# Replacements in a nanobody against a DnaJ domain

The target is a chaperone DnaJ C-terminal domain-containing protein from Mesangiospermae.

Target sequence: MAAPIERNLPCSLEDLYKGTTKKMKISREVTDATGRPSTTEEILTIDIKSGWKKGTKITFPEKGNEQRGIIPSDLVFIIDEKPHSVFKRDGNDLVVTQKISLVEALTGYTAQITTLDGRNLTVPINSIISPSYEEVIKGEGMPIPKEPSRKGNLRVKFNIKFPSKLTSEQKAGIKRYLT

Starting nanobody, numbered sequentially like the target: QVQLVESGGGLVQAGGSLRLSCAASGRDFVIETMGWFRQAPGKEREIVGAINWGDGSTYYADSVRGRVTISRDYAQNTVYLQMNSLKPEDTAVYYCAAIDISINGSSFSESNYSYWGQGTQVTVSS

Modelled complex:
Amino acid sequence: MAAPIERNLPCSLEDLYKGTTKKMKISREVTDATGRPSTTEEILTIDIKSGWKKGTKITFPEKGNEQRGIIPSDLVFIIDEKPHSVFKRDGNDLVVTQKISLVEALTGYTAQITTLDGRNLTVPINSIISPSYEEVIKGEGMPIPKEPSRKGNLRVKFNIKFPSKLTSEQKAGIKRYLT
Amino acid sequence: QVQLVESGGGLVQAGGSLRLSCAASGRDFVIETMGWFRQAPGKEREIVGAINWGDGSTYYADSVRGRVTISRDYAQNTVYLQMNSLKPEDTAVYYCAAIDISINGSSFSESNYSYWGQGTQVTVSS
């Protein structure tokens, strides 16, 4: 029995969030009944379920290499996660990093975040934002595969940009109010 | 159906560098392999190299080995051909091409490529 043929299937976080159908046109060279080479084509379909993770395997029995008189091996697709420009996935959670100024960190900031399904989240943060601060938005992560009505969390992290220089007057003001 | 659009061609001096881009669009079928081909005037089209979309493994023809790099950008569905140390012999129309999923087909064989771009001209002056 031949080993399975394994292929990676790269998926966007959007696809894994909503679920989607992927069609694959499979071609292989075979030998026909007269011993001549020919090419066969077949369309296979994967129904990607919301919340699936990297490493999920989908097996198509006996769809691998085909040789006369030999049972073909299995064809296995392995889900891979494409890098995303905004989010990083951490299990069932999503992580996003916001770049903010020191003034915003100290006086308040409202984050605007577009979700994987296209909604806009407005997240006011009235706390002082330290470098290690995370704002957690429950239920705005990835769907949980075994509990499709539930989602993980969205964790908002911050990169705080400090000013490169300050005037003497600015320094005096900061000392007056923060000491 | 998959559509492939090349860009980045042009005139460059011998010894120079050029980066070609190929943007893939379409929503019907998964693509396994992207390849770069070239055709010089009066010559047969030949492979330059290929990249497996899934695992990122690359292949380069001997005629360009060490002078070219193929890379991919998952987020933009784009592959790149970085060419360095260009020679007048590299003058050709460069084509991007793609294979659906081929179980036992060769990424070196032009006949296995199902989708083709329209090509971009690269001219290397001496």

All structures and binding changes here were computed, not measured in the lab.

## 1. G54->L + N104->R

Swapping in G54->L + N104->R was predicted to leave the nanobody a much weaker binder. In CDR2, G54 had grazed target N8, P10 and D80, while N104 in CDR3 had hydrogen-bonded to the backbone of target E29. The candidate had no reliable docking, so crowding by the larger side chains was only a possible cause.

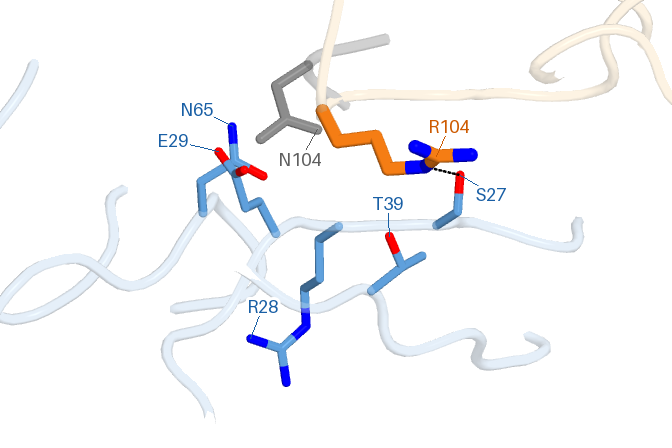
N104->R near target S27, R28 and E29, with the old side chain gray, the new one orange and target residues blue. Here and below, any dashes link polar atoms that lie close in one sampled model; the discussion ignores those that don't recur across predictions.

## 2. D28->L + I103->V + N104->S

The D28->L + I103->V + N104->S replacements severely compromised predicted affinity. I103 in CDR3 had nestled among target I26, R28, G64, N65 and L75, a site valine might underfill. Serine also shortened the side chain against target E29, and CDR1 lost a negative charge near target K23. No dependable complex emerged to separate these effects.

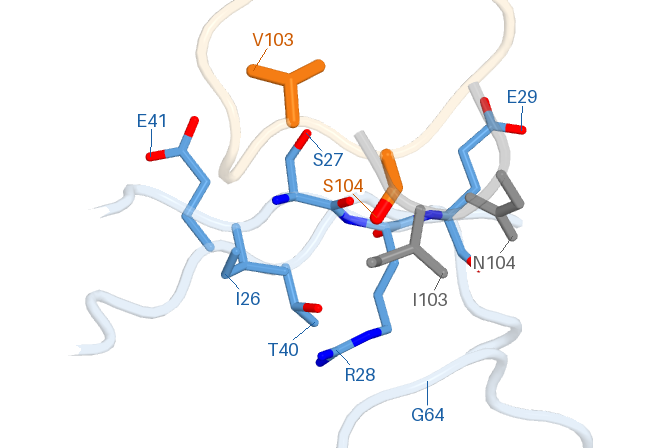
I103->V + N104->S overlaid on the earlier pose, near target I26, R28 and E29.

## 3. D28->L + V30->L

According to the model, D28->L + V30->L sharply decreased binding. V30 in CDR1 had rested against target L9, K22 and M24, pairing its backbone with target K23. Valine favors such strand-like geometry more than leucine does, which might have mattered, but the candidate's placement was too uncertain to tell.

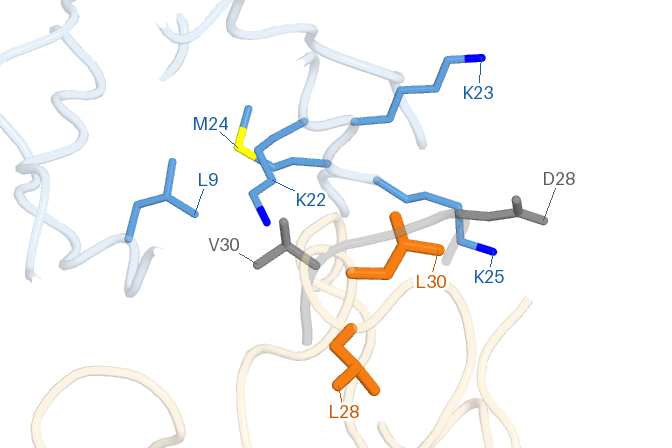
D28->L + V30->L overlaid on the earlier pose, near target L9 and K22 to K25.

## 4. G54->D + I101->L + N104->S

The G54->D + I101->L + N104->S candidate was expected to associate far less readily than the current lead, and found no convincing pose. I101 in CDR3 had covered hydrophobic target M24, I26 and F77, with backbone bonds to target K25 and S27. Leucine's different branching might have fitted poorly, though the candidate also put an acid near target D80 and shortened N104.

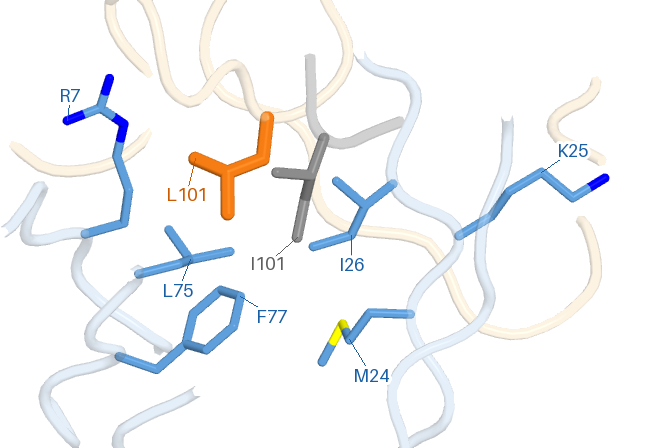
I101->L near target M24, I26 and F77.

## 5. D28->R + F29->K + I103->V

D28->R + F29->K + I103->V gave a large predicted affinity loss. The ring of F29 in CDR1 had lain against target K23, K25 and I43. Adding positive charges beside those lysines plausibly caused repulsion, and I103 was trimmed too. Without a trustworthy docking, neither explanation could be checked.

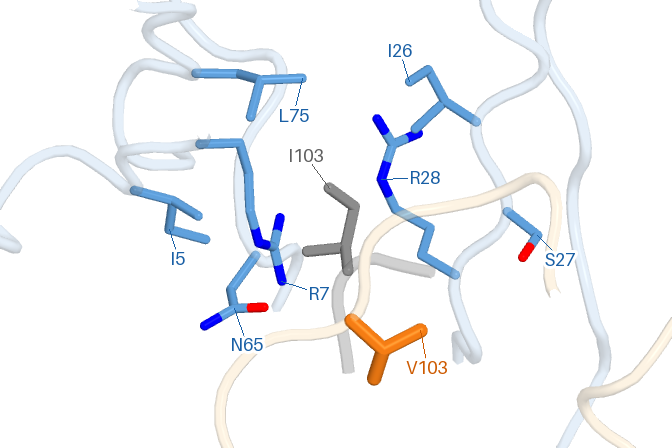
I103->V overlaid on the earlier pose, near target I26, R28 and L75.

## 6. D100->V + S102->L + I103->P

Introducing D100->V + S102->L + I103->P left a much weaker predicted binder with no settled pose. These CDR3 positions had respectively touched target K25, made a backbone hydrogen bond to target R7, and paired with the backbone of target S27. Proline lacks an amide hydrogen and may have broken that pairing.

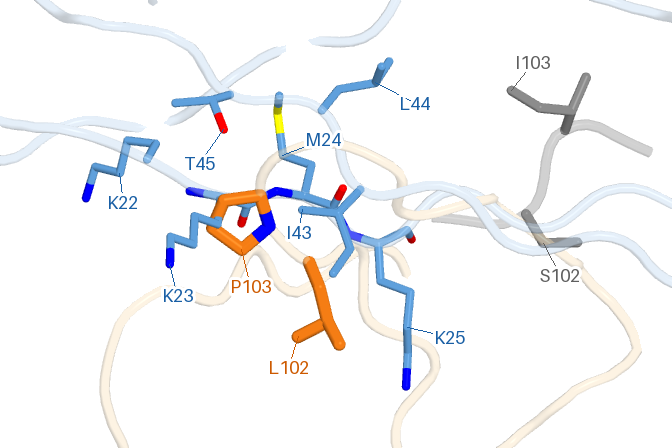
S102->L + I103->P overlaid on the earlier pose, with target K22 to K25 and I43.

## 7. D100->G + I101->V

The D100->G + I101->V replacements boosted predicted affinity, and this candidate became the current lead. V101 kept the contacts with target M24, I26 and F77 and the backbone pairing with target K25 and S27. Glycine largely withdrew from target K25, while nanobody Y115 settled against that lysine and nanobody S114 hydrogen-bonded to target E41. Removing the aspartate may have let CDR3 reseat.

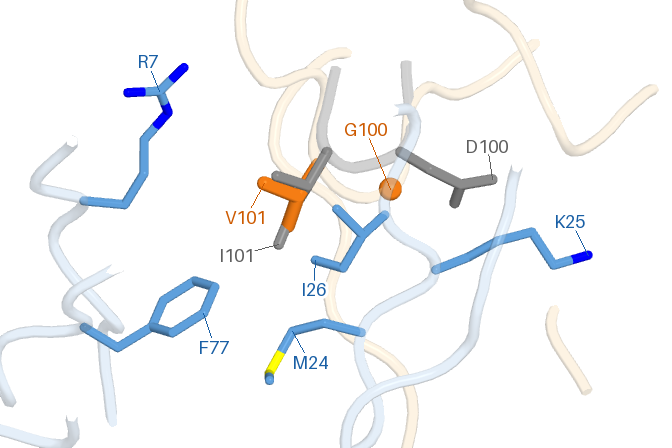
D100->G + I101->V near target M24, K25, I26 and F77.

## 8. S107->P + S109->R

In the model, S107->P + S109->R left binding essentially unaffected, and neither was kept. Neither CDR3 serine had held a lasting contact. P107 made none either, while R109 formed a salt bridge with target E29. Exposed charge pairs often gain little over their interactions with water, which may have applied here.

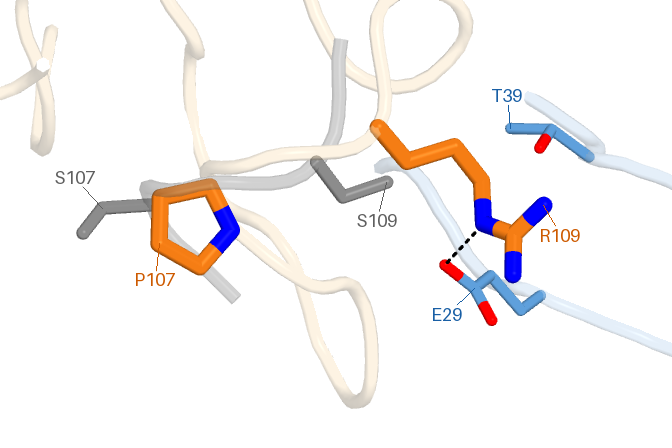
S107->P + S109->R with target E29 and T39.

## 9. D28->I + N104->D

The D28->I + N104->D candidate was predicted to associate much less readily and could not be placed reliably. In the current lead, D28 had paired its backbone with target K23, and N104 had touched target E29 and hydrogen-bonded to target N65. The replacements removed an acid beside a lysine and added one beside a glutamate, both potentially unfavorable.

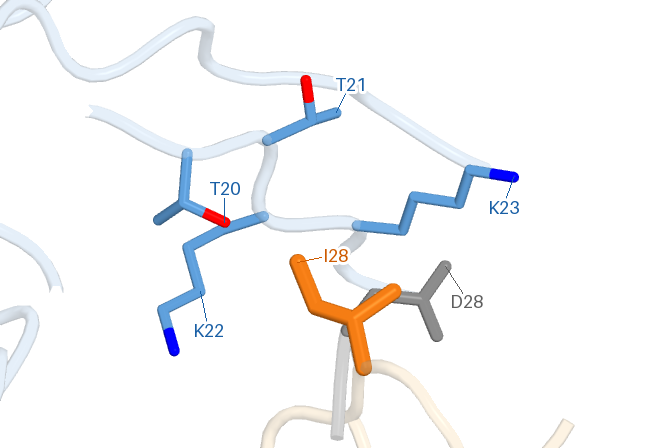
D28->I overlaid on the earlier pose, near target K22 and K23.

## 10. G54->S + G105->I + S114->D

G54->S + G105->I + S114->D yielded about the same predicted affinity, so the current lead stayed. Where the glycines had made no lasting contact, S54 brushed target N8 and I105 lay against target S27 and R28. D114 traded a hydrogen bond to target E41 for a salt bridge with target K25, but sat close to E41's like charge. Nanobody Y115 also lost its packing on that lysine, so gains and costs may have cancelled.

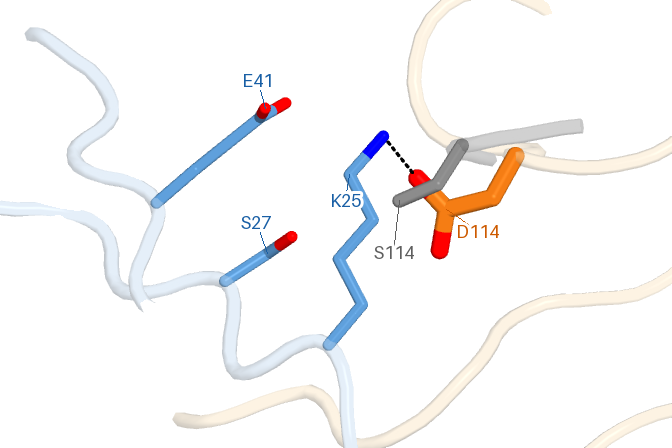
S114->D near target K25, S27 and E41.

## 11. W53->V + V101->I + G105->I

Swapping in W53->V + V101->I + G105->I produced a stronger predicted binder, which became the current lead. I105 added packing against target S27, R28 and E29, a plausible source of the gain. I101 touched the same residues as valine had, and position 53 in CDR2 stayed off the interface. Framework Y74 and N77 gained hydrogen bonds to target D80 and K82, respectively, while nanobody S114 lost its bond to target E41 and Y115 its packing on target K25.

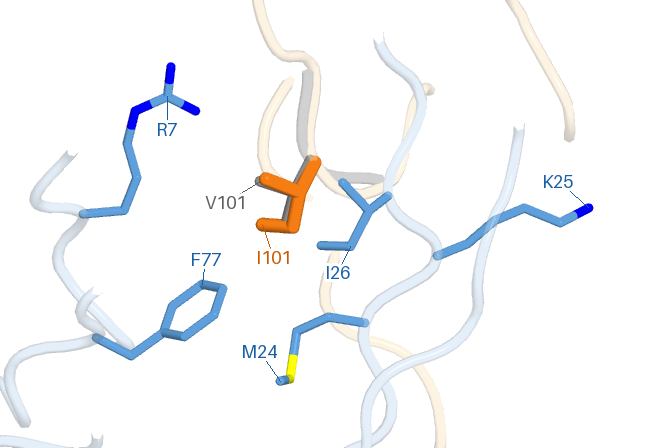
V101->I near target M24, I26 and F77.

## 12. E32->D + I105->G

The E32->D + I105->G replacements greatly compromised predicted affinity. E32 in CDR1 had formed a salt bridge with target R7, which the shorter aspartate apparently could not reach. Glycine gave up the packing on target S27 to E29, and nanobody I103 lost its backbone bond to target E29. Either replacement could have driven the decline.

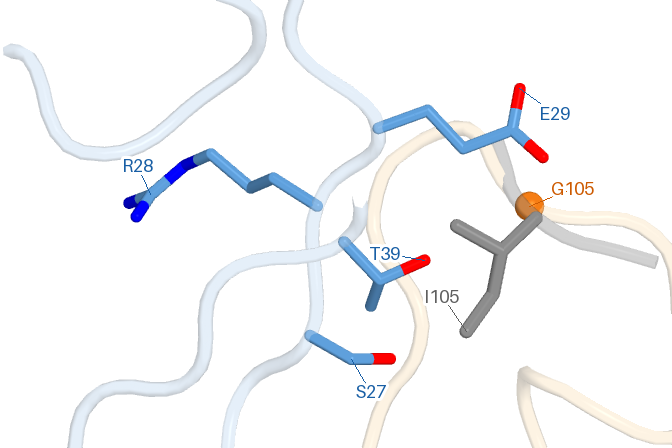
I105->G near target S27, R28, E29 and T39.

## 13. R27->K + E32->F

According to the model, R27->K + E32->F decreased binding steeply. In CDR1, K27 only skimmed target K22, as arginine had. F32 spread across target R7, N8, L9, M24 and F77, but the salt bridge to R7 vanished, as did nanobody S102's backbone bond to it. Broader packing seemed a poor substitute for those polar interactions.

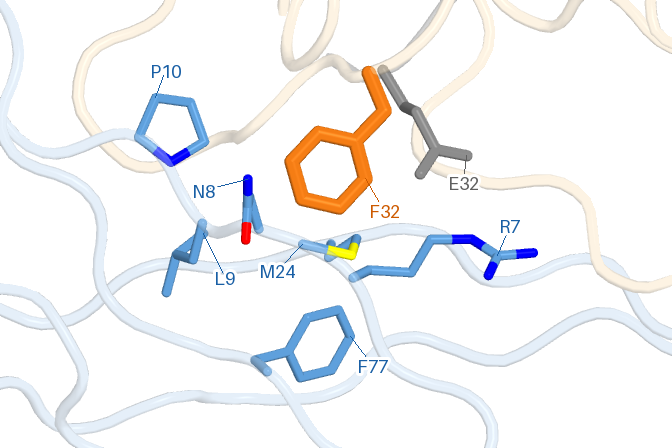
E32->F near target R7, L9, M24 and F77.

## 14. G54->S + I99->M + S102->A

The G54->S + I99->M + S102->A candidate was expected to associate more readily and became the current lead. S54 now rested against target P10, and A102 preserved the backbone bond to target R7, which needed no hydroxyl. Position 99 in CDR3 stayed out of contact, and nanobody D28 lost its backbone bond to target K23. These small shifts did not clearly explain the gain.

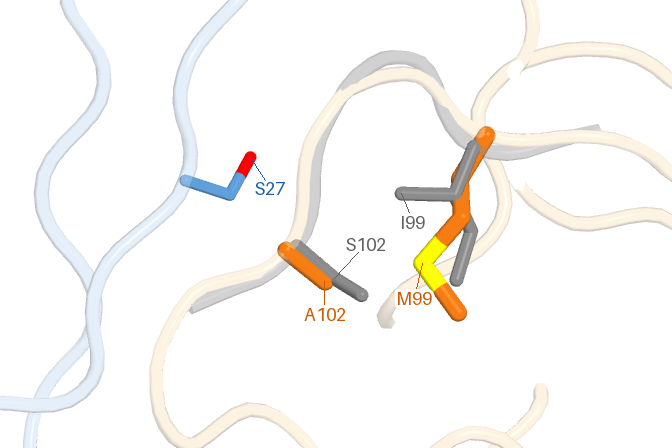
I99->M + S102->A with target S27.

## 15. I103->Q + N104->Y + Y115->W

I103->Q + N104->Y + Y115->W brought a large predicted affinity loss. Q103 hydrogen-bonded to the backbone of target N65, but gave up isoleucine's packing on target I26, R28 and L75 and its backbone bond to target E29. Y104 and W115, whose predecessors had made only glancing contacts, leaned on target N65 and K25, respectively. This apparently could not offset the lost hydrophobic fit.

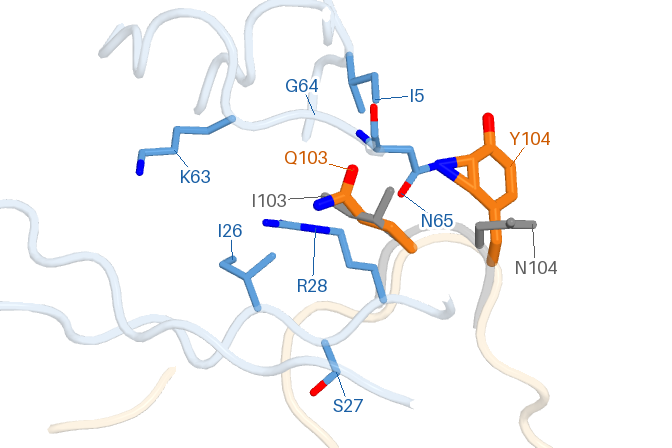
I103->Q + N104->Y near target I26, R28, G64 and N65.

## 16. G100->K + I103->S

Swapping in G100->K + I103->S left a far weaker predicted binder with no credible docking. Lysine put a positive charge where glycine had skirted target K25, and serine removed most of the side chain that had reached target I26 and L75. Repulsion and an emptied hydrophobic site were both plausible causes.

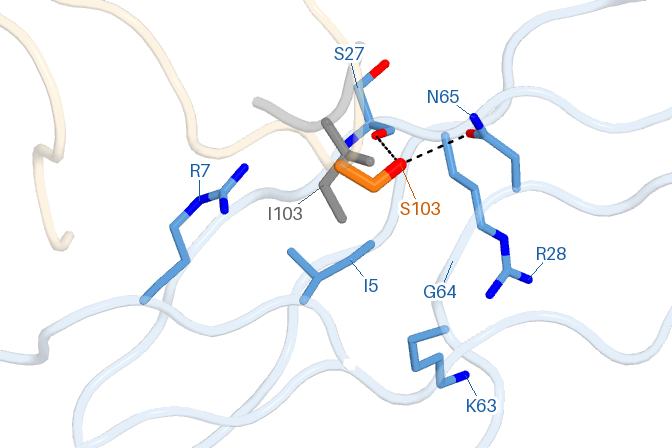
I103->S near target S27, R28, G64 and N65.

## What the predictions favored

Candidate 14 was the best overall, carrying W53->V + G54->S + I99->M + D100->G + S102->A + G105->I relative to the start. Its predicted binding was far better than the starting nanobody's, and its interface was modelled with moderate confidence.

Final sequence: QVQLVESGGGLVQAGGSLRLSCAASGRDFVIETMGWFRQAPGKEREIVGAINVSDGSTYYADSVRGRVTISRDYAQNTVYLQMNSLKPEDTAVYYCAAMGIAINISSFSESNYSYWGQGTQVTVSS

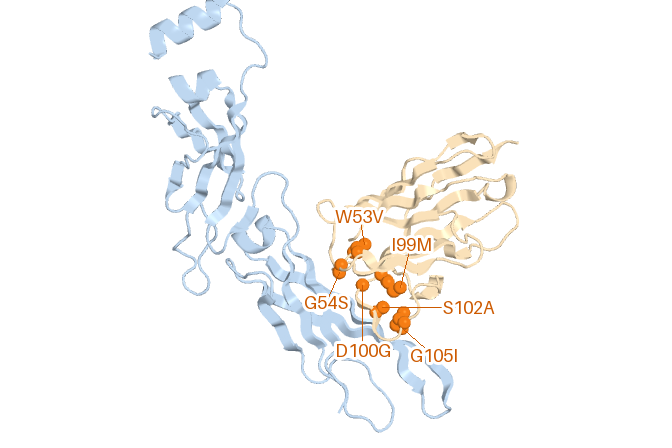
The final complex, with the target pale blue, the nanobody pale orange and side chains that differ from the start as orange spheres.

Replacements always came in groups, so preferences at single positions remained inferences. The predictions favored backbone pairing with the target strand from K23 to E29, supported by branched hydrophobic side chains. In CDR3, this meant isoleucine or valine at 101 against target M24, I26 and F77, isoleucine at 103 against target I26 and L75, and isoleucine at 105 over target S27 to E29. Small residues suited positions 100 and 102.

In CDR1, the favored designs kept aromatic F29 against target K23 and I43, compact V30 against target L9 and M24, and E32 with the charge and reach to pair with target R7. Nanobody S54 and framework Y74 met target P10, while Y74 and N77 supplied hydrogen bonds to target D80 and K82.

The predictions argued against shrinking I103 or making it polar, removing the E32 salt bridge, and adding positive charge beside target K23 and K25. Every candidate that replaced nanobody D28 or N104 also fared badly, despite their modest contacts. Extra peripheral salt bridges came with no predicted advantage.